The target is an immunity protein 35 domain-containing protein from Flavobacteriales: MMITKEEAYHKIKSYLDKNINYSSIDSVDKIALTLKDEMAYPIAYGKYKGEKINYYAISYGEIWGMEERSMGILIHAKSGEILYIITPHGYLDIDEEE

The starting antibody Fv, numbered sequentially along each chain: VH: QVQLQESGAGLVKPSETLSLTCGVAGGSVFNQFHSWIRQPPGKGLEWIGEINTVIKPLYNPSLKSRVTISVDTSKSQFSLKLSSVTAADTAVYYCARLELLSGGQAQIAYWGQGTLVTVSS VL: DIQMTQSPSILSASVGDRVTITCRASQSIGNKLAWYQQKPGKAPTLVIYDATNLLSGVPSRFSGTESGTEFTLTISSLQPDDFATYYCQQSGNTSFTFGQGTKLEIK

The two are predicted to dock like this:
């Protein structure tokens, strides 16, 4: 069973609050679900690179010098595992505490 | 192999909107970085912007007020709109795809063949 | 707002010559610099990424260096196929910025 949009948002916000000095986060109603059966190609980065999975994504803001830039963060829709961050021009890994 | 092909009108009237589409074959537009770059005849390369379906597009500050880049995942396409064009916008327009070659940062790795767009009355 | 200053604008050389093209960044960009080759009427192609890494399939006569904010592309023994325009491009901030280009011409 997939986690809900609200559960995904809570997990992402909890991670960001603890680990990232973010300047803004989109509202929960803007979190996007991607279904593996609708993917033309698999995940591009990280642990699940090369696999099609169900996942949620949401944008948040981060100050880069004098500008706020859009960042993306992905979470596995079944396990609730945060996957990676999408940045301008690339990707960042998630540092696990536990 | 990823292949990119630009399409759209080659002639645009001043003050109107330039509109191009890039078809992506052999790879997904979803969760991938794509870009538009242009080159006025006889001049250098100018980055227009970059898009990924998860985060907001990035635009060259000099063009930001006039440019929109969007993605259509159902058609495996992304597109460029540049409003209020003048003769200075005459250029060869390239679509491009970024790939990870090392580390976590993507590089512009695949380019379309380019399409000339002329702004003229 | 990172500016890339490329020099020279035009370089005349003969087959067999060693040539060097320079780009300077207006601020630190780490190793986030790429070099592109463009032949007339064609799209650019990537030669070097991350300042010094040669793309697979590119001849070993091409090399890149990095020292602070100065980056070079060197061709150790120029071949007929190498006559083209070369661009550096930075990715050290949220914008990509190209140098203005170096046209490498046969002498």
């Amino acid at each position: 069973m997939m986690i809900t949009k609200e559960e995904a948002y809570h997990k992402i916000k909890s991670y960001l609050d603890k680990n990232i000095n973010y300047s803004s986060i989109d509202s929960v109603d803007k979190i996007a679900l991607t279904l593996k059966d609708e993917m033309a190609y698999p995940i591009a980065y990280g642990k699940y690179k090369g696999e099609k999975i169900n996942y949620y994504a949401i944008s948040y803001g981060e100050i880069w010098g004098m500008e706020e830039r859009s960042m993306g963060i992905l979470i596995h829709a079944k396990s609730g595992e945060i996957l990676y961050i999408i940045t301008p021009h690339g990707y960042l890994d998630i540092d696990e505490e536990e | 192999q990823v292949q990119l092909q630009e399409s759209g009108a080659g002639l645009v009237k001043p003050s109107e909107t330039l509109s191009l589409t890039c078809g992506v074959a052999g790879g997904s537009v979803f969760n991938q970085f794509h870009s538009w770059i242009r080159q006025p005849p006889g001049k250098g390369l100018e980055w227009i912007g970059e898009i990924n379906t998860v985060i907001k597009p990035l635009y060259n500050p000099s063009l930001k007020s006039r440019v929109t880049i969007s993605v259509d995942t159902s058609k495996s396409q992304f597109s460029l709109k540049l409003s209020s064009v003048t003769a200075a916008d005459t250029a060869v327009y390239y679509c491009a795809r970024l790939e990870l070659l090392s580390g976590g940062q993507a590089q512009i790795a695949y380019w379309g063949q380019g399409t000339l767009v002329t702004v003229s009355s | 707002d990172i500016q890339m200053t490329q020099s020279p604008s035009i370089l005349s050389a003969s087959v067999g010559d060693r040539v060097t093209i320079t780009c300077r960044a207006s601020q630190s960009i780490g190793n986030k610099l790429a070099w592109y080759q463009q032949k007339p009427g064609k799209a650019p192609t990537l030669v070097i990424y991350d300042a010094t890494n040669l793309l697979s399939g590119v001849p070993s006569r091409f090399s890149g260096t990095e020292s602070g904010t100065e980056f070079t592309l060197t061709i150790s023994s120029l071949q007929p196929d190498d006559f083209a325009t070369y661009y550096c491009q930075q990715s050290g901030n949220t914008s990509f910025t190209f140098g203005q280009g170096t046209k490498l011409e046969i002498k």

No experiment stands behind the structures or binding outcomes described here; all are computed predictions.

What does light-chain p.Phe96Ile do to binding? It is predicted to improve it. With phenylalanine in this CDR-L3 position, the antibody has no dependable placement on the target; with isoleucine, the side chain rests against target His89. A smaller, branched hydrophobic group may fit beside that ring more easily. This variant becomes the current lead.

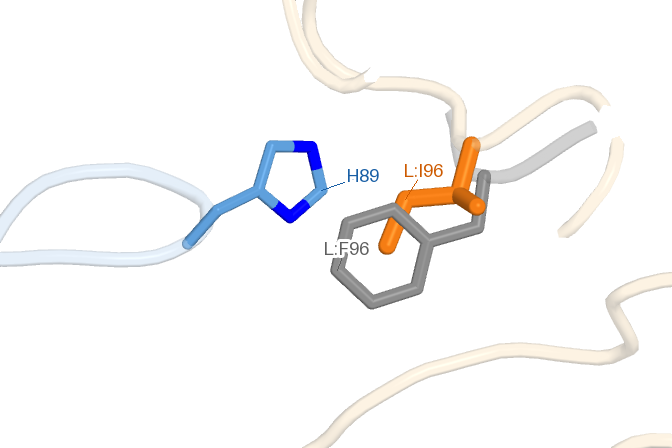
Light-chain p.Phe96Ile beside target His89, with the old side chain gray, the new one orange and the target blue. Only one of the repeated predictions is pictured each time, with dashes for its possible hydrogen bonds; the text goes by what most predictions agree on, which may be fewer bonds.

What is the expected outcome of heavy-chain p.Phe33Tyr? Probably diminished binding. Phe33 in CDR-H1 lies against target Ile86, His89, Gly90 and Tyr91, whereas the tyrosine variant cannot be placed reliably. The added hydroxyl may lack room or a hydrogen-bond partner in this patch. The current lead stays.

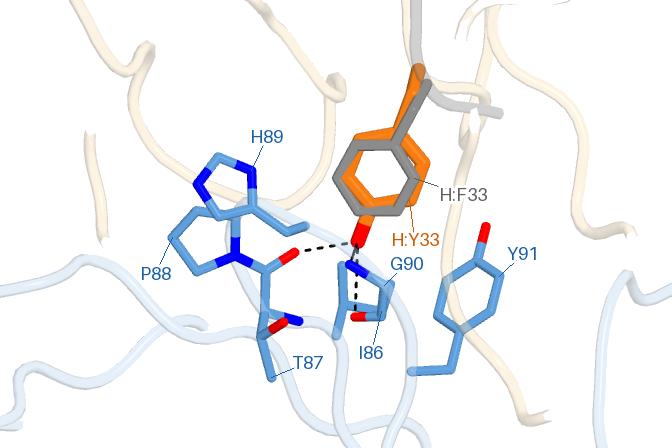
Heavy-chain p.Phe33Tyr with target residues Ile86 through Tyr91.

For heavy-chain p.Ile55His, which way does binding move? Sharply downward, by prediction. Ile55 in CDR-H2 nestles against target Ser70, Met71 and Ile86, and histidine leaves the binding arrangement uncertain. A polar ring seems a poor match for this largely greasy surface, so isoleucine is kept.

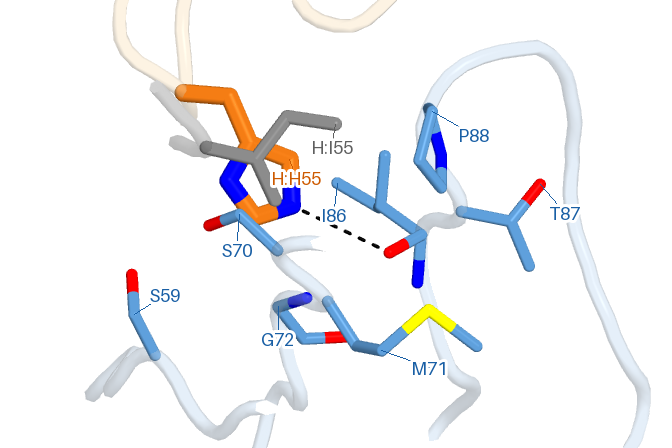
Heavy-chain p.Ile55His near target Ser70, Met71 and Ile86.

How does heavy-chain p.Leu58Thr/p.Gly104Thr affect binding? Predicted binding improves. Thr104 in CDR-H3 keeps glycine's backbone hydrogen bond to target Tyr91 and adds packing against target Tyr45. Thr58 in CDR-H2 only grazes target Pro88, where leucine sits snugly. Elsewhere, heavy-chain Phe33 reaches target Thr87, and heavy-chain Lys56 gains a salt bridge to target Asp26 and a hydrogen bond to target Ser59. Neither mutation can be credited alone, and both carry forward.

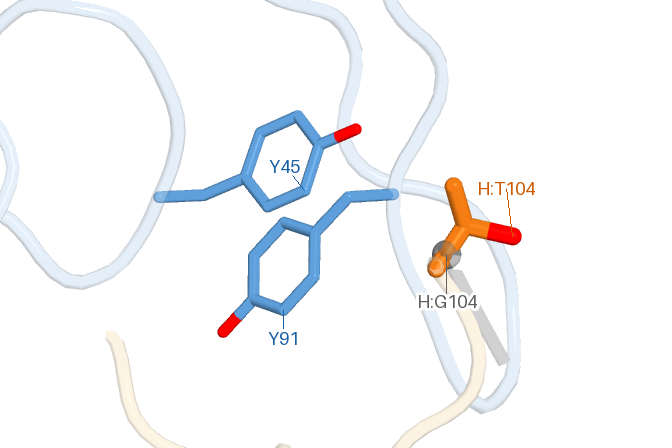
Heavy-chain p.Gly104Thr with target Tyr45 and Tyr91.

What should we expect from heavy-chain p.Phe33Gln/p.Ile55Val? Probably much weaker binding. Gln33 merely brushes the target stretch that phenylalanine covers. Val55 retains target Met71 but loses Ser70, Ile86 and Pro88, and heavy-chain Glu50 loses contacts with target His89. Thinning two hydrophobic contacts at once is the likely cost, and both mutations are dropped.

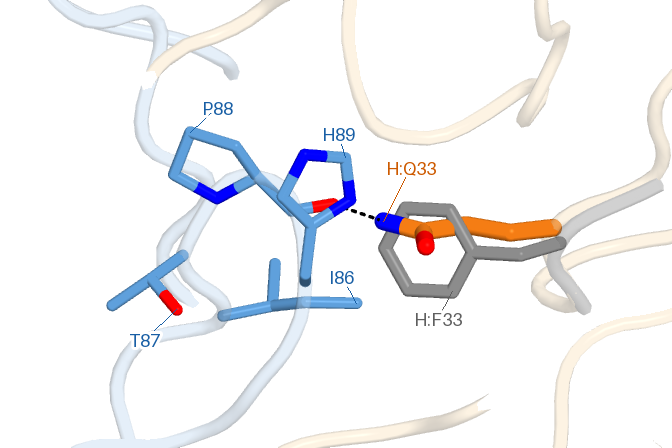
Heavy-chain p.Phe33Gln with target Ile86 through His89, the old binder overlaid on the new pose.

In which direction does heavy-chain p.Asn31Asp/p.Lys56Ser shift binding? Downward, in the prediction. The hydrogen bond from CDR-H1 position 31 switches from target Tyr55 to Tyr84. Ser56 keeps a backbone hydrogen bond to target Ser70 but gives up lysine's packing there and its links to target Asp26 and Ser59. Either the new charge or the shorter side chain could be responsible. Neither is kept.

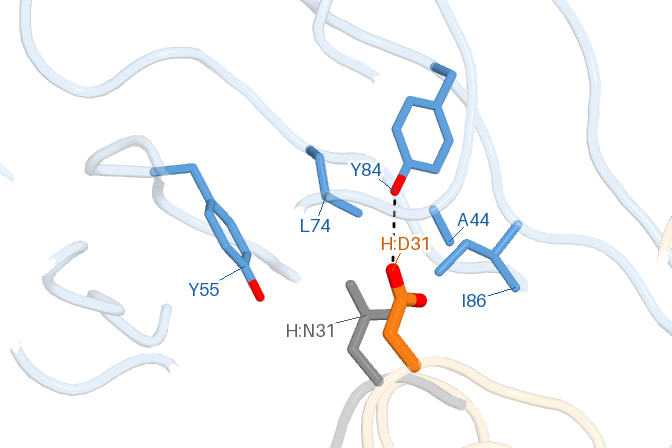
Heavy-chain p.Asn31Asp near target Tyr55 and Tyr84.

What does heavy-chain p.Gly26Tyr do to binding? Essentially no effect is predicted. This CDR-H1 position hydrogen-bonds to target Tyr41 through its backbone, which either residue can supply, and the ring adds no contact. The current lead keeps glycine.

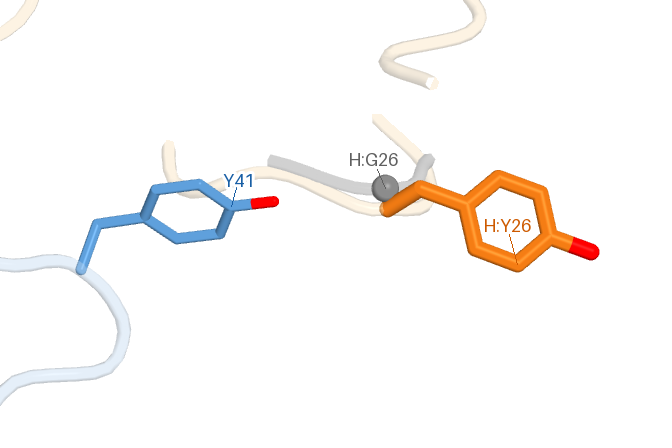
Heavy-chain p.Gly26Tyr beside target Tyr41.

What is the expected outcome of heavy-chain p.Ile55Ser/p.Gly103Leu? Probably greatly diminished binding. Small, polar Ser55 holds only target Met71 out of isoleucine's four partners. Leu103 in CDR-H3, like glycine, scarcely reaches target Tyr45. The pair is discarded, and the pattern suggests that position 55 needs isoleucine's nonpolar bulk.

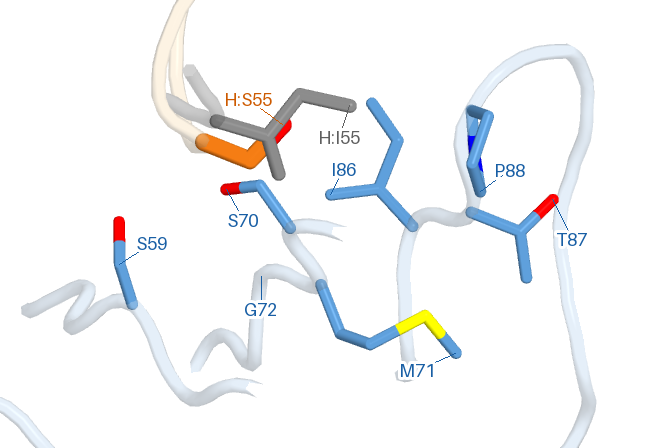
Heavy-chain p.Ile55Ser with target Ser70, Met71, Ile86 and Pro88.

For heavy-chain p.Asn31Asp/light-chain p.Thr94Ser, which way does binding move? Downward: computed binding deteriorates. Asp31 again trades target Tyr55 for Tyr84, and adds a backbone hydrogen bond to target Tyr91. Ser94 in CDR-L3 keeps target Pro88 and His89 while gaining Glu67 and Arg69. However, heavy-chain Thr104 loses target Tyr45, and heavy-chain Phe30 loses target Thr34. These mixed contacts do not explain the decline, though the recurring aspartate is a suspect. The current lead stands.

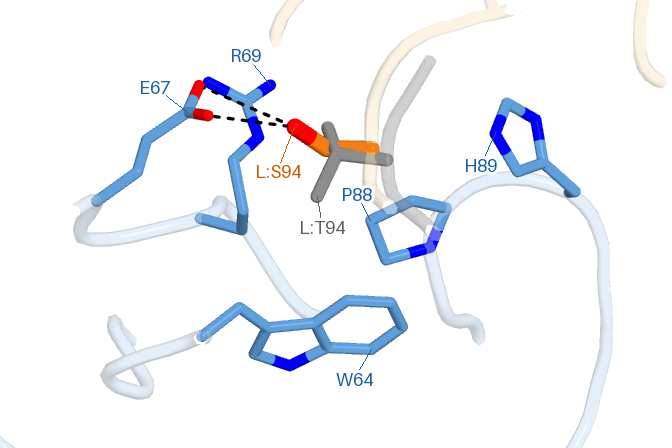
Light-chain p.Thr94Ser with target Glu67, Arg69, Pro88 and His89.

How does heavy-chain p.Asn52Pro affect binding? It is predicted to impair it severely. Proline presses against target Ile86, which asparagine only skims, but its heavy-chain neighbors suffer. Glu50 loses its hydrogen bond to the target His89 backbone, Val54 leaves target Ala57, and Lys56 loses its salt bridge. Proline's rigid backbone may distort CDR-H2, so asparagine stays.

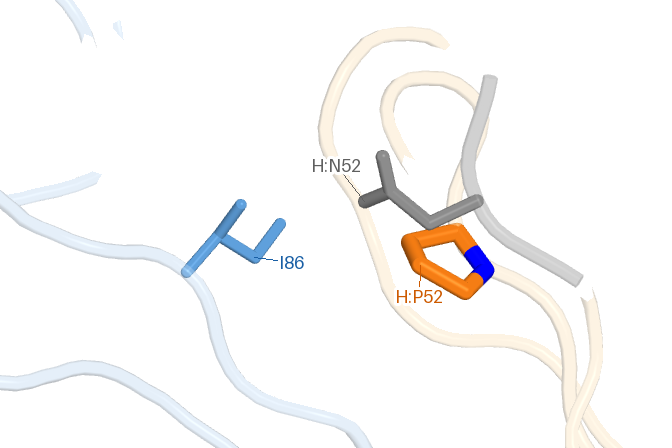
Heavy-chain p.Asn52Pro beside target Ile86.

What should we expect from heavy-chain p.Phe30Ser? Probably improved binding. Phe30 in CDR-H1 leans on target Thr34 and Tyr55, while serine makes no lasting contact, so the contacts do not account for the gain. Perhaps the loop settles more comfortably without the bulky ring. Ser30 joins the current lead.

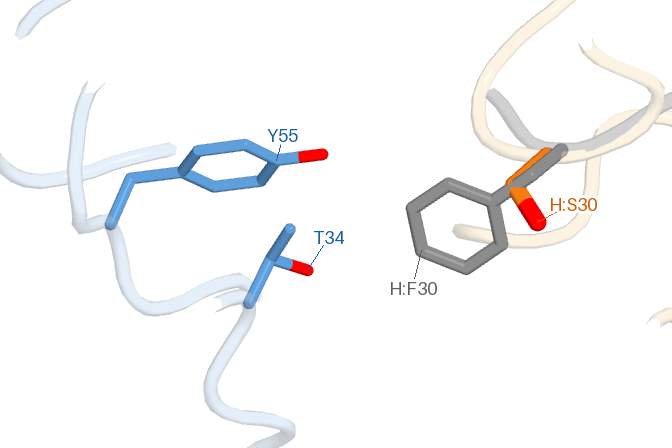
Heavy-chain p.Phe30Ser with target Thr34 and Tyr55.

In which direction does heavy-chain p.Gln32Trp/light-chain p.Thr94Tyr shift binding? Steeply downward, as modelled. Trp32 in CDR-H1 turns a marginal contact with target Ala44 into packing. Tyr94 retains target Arg69 and His89, but loses Pro88 and replaces a hydrogen bond to target Glu67 with packing. Heavy-chain Val54 also leaves target Ala57. Either large ring might crowd the interface, and neither is adopted.

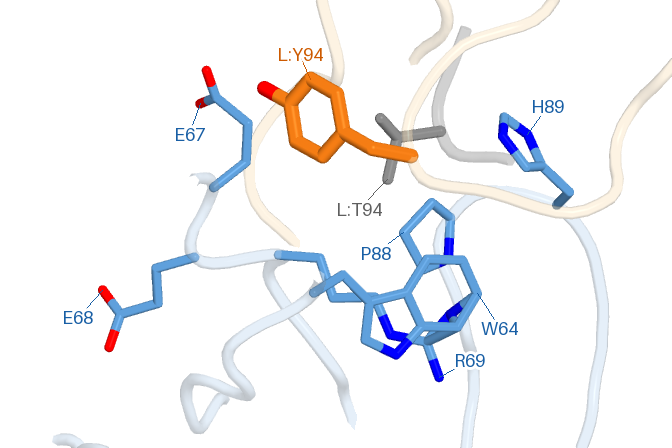
Light-chain p.Thr94Tyr near target Glu67, Arg69, Pro88 and His89.

What does heavy-chain p.Lys56Met/p.Leu100Lys do to binding? It improves predicted binding. In the current lead, Lys56 no longer forms its salt bridge, and methionine preserves its packing and backbone hydrogen bond with target Ser70. Lys100 in CDR-H3 keeps leucine's contact with target Tyr45, loses target Tyr91, and sits near the like charge of target Lys49. The contacts offer no clear reason for the improvement, although removing an unpaired charge at position 56 might help. Both mutations carry forward.

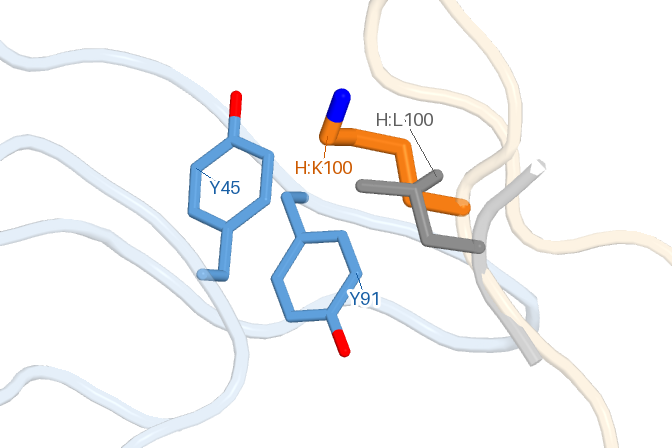
Heavy-chain p.Leu100Lys with target Tyr45 and Tyr91.

What is the expected outcome of heavy-chain p.Val54Leu/light-chain p.Asn93Ser? Probably much weaker binding. Leu54 in CDR-H2 keeps target Ala57 and Ile86 but exchanges Gly72 for Leu74, and heavy-chain Asn31 loses its hydrogen bond to target Tyr55. Ser93 in CDR-L3 preserves the backbone hydrogen bond to target His89. The longer leucine may fit poorly, but this trial cannot separate the two mutations. Both are set aside.

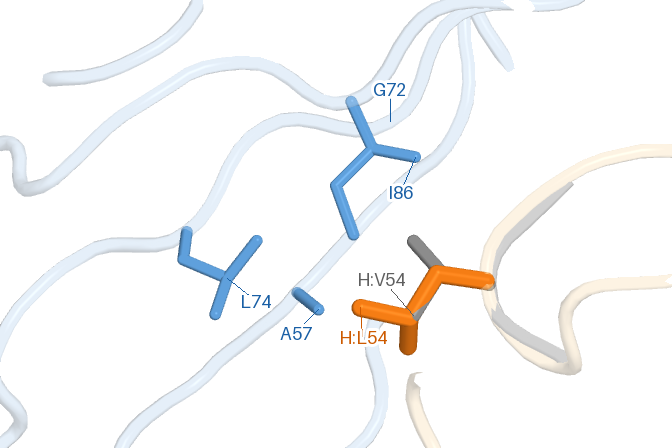
Heavy-chain p.Val54Leu with target Ala57, Gly72, Leu74 and Ile86.

For light-chain p.Thr94Tyr alone, which way does binding move? Downward, by prediction. Tyrosine keeps target Arg69 and the backbone hydrogen bond to target His89, but both it and heavy-chain Thr58 lose target Pro88. New packing by heavy-chain Trp47 and Asn52 apparently does not compensate. Compact threonine seems to suit this spot better, and it stays.

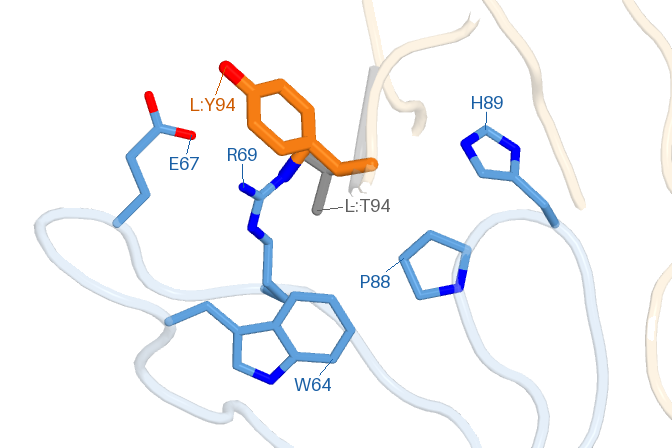
Light-chain p.Thr94Tyr with target Arg69, Pro88 and His89.

How does heavy-chain p.Gly26Ser/p.Leu98Ala affect binding? Computed binding falls sharply. Ser26 loses the backbone hydrogen bond to target Tyr41, Ala98 in CDR-H3 loses a faint contact with target His89, and heavy-chain Thr104 stops packing against target Tyr91. Since position 26 tolerates tyrosine, Leu98 may matter as a support for its loop, though that is untested alone. The current lead is unchanged.

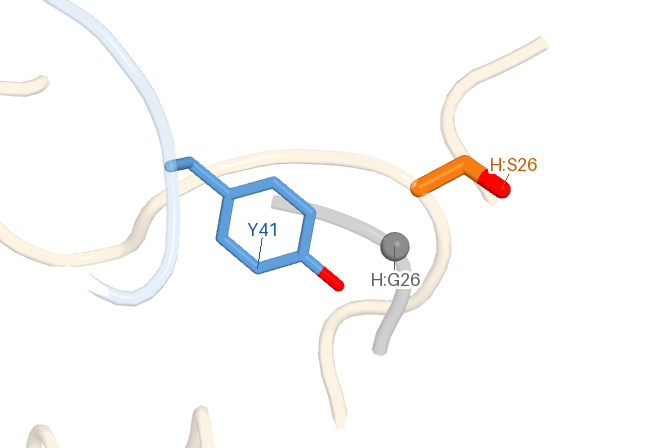
Heavy-chain p.Gly26Ser beside target Tyr41.

What should we expect from heavy-chain p.Gly27Ile/light-chain p.Asn93His? Probably greatly diminished binding. His93 keeps the backbone hydrogen bond to target His89, while Ile27 loses glycine's slight contact with target Tyr41. Along CDR-H1, Gly26, Asn31 and Phe33 let go of target Tyr41, Tyr55 and Thr87, respectively. Replacing a flexible glycine may reshape that loop, although His93 could also contribute. Neither mutation is retained.

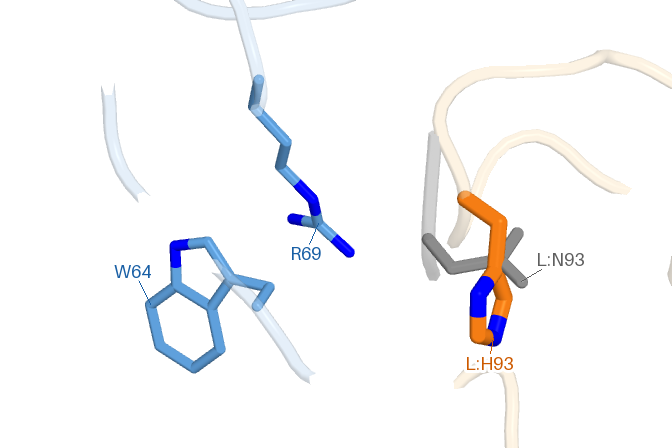
Light-chain p.Asn93His with target Trp64 and Arg69.

The best design overall combines heavy-chain p.Phe30Ser/p.Lys56Met/p.Leu58Thr/p.Leu100Lys/p.Gly104Thr with light-chain p.Phe96Ile. It has a confidently modelled interface and is predicted to bind far better than the start.

Its sequence: VH: QVQLQESGAGLVKPSETLSLTCGVAGGSVSNQFHSWIRQPPGKGLEWIGEINTVIMPTYNPSLKSRVTISVDTSKSQFSLKLSSVTAADTAVYYCARLEKLSGTQAQIAYWGQGTLVTVSS VL: DIQMTQSPSILSASVGDRVTITCRASQSIGNKLAWYQQKPGKAPTLVIYDATNLLSGVPSRFSGTESGTEFTLTISSLQPDDFATYYCQQSGNTSITFGQGTKLEIK

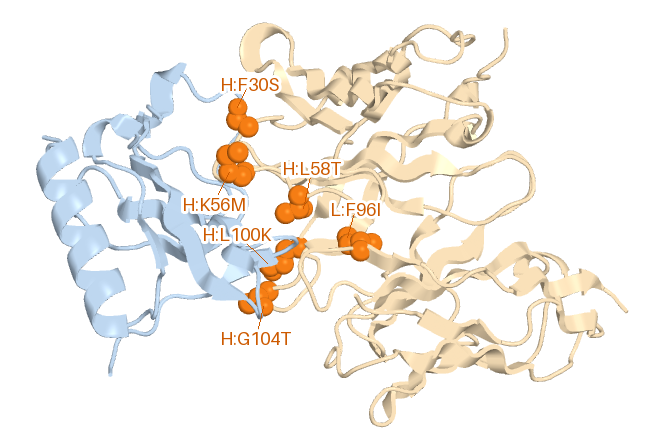
The final complex, with the target pale blue, the binder pale orange and side chains that differ from the start as orange spheres.

Against this target, the predictions favor a binder that grips the stretch from Ile86 to Tyr91. Target His89 is the hub, receiving packing from light-chain Ser91 and Ile96, hydrogen bonds from heavy-chain Glu50, and backbone hydrogen bonds from heavy-chain Ala106 and light-chain Asn93 and Thr94. On the light chain, an aliphatic side chain is preferred at 96 and a compact one at 94.

On the heavy chain, the predictions favor phenylalanine at 33 and branched hydrophobic residues, Val54 and Ile55, around target Ile86. Neutral Asn31 hydrogen-bonds to target Tyr55 and Tyr84, a long side chain at 56 meets target Ser70, and Thr104 pairs with the backbone of target Tyr91. Small serine is preferred to phenylalanine at 30.

The predictions argue against added polarity at heavy-chain 33, smaller or polar residues at heavy-chain 55, proline at heavy-chain 52 and tyrosine at light-chain 94. Aspartate at heavy-chain 31 and replacements at heavy-chain 27, 32, 54 and 98 or light-chain 93 also deserve caution, though that evidence comes only from paired mutations.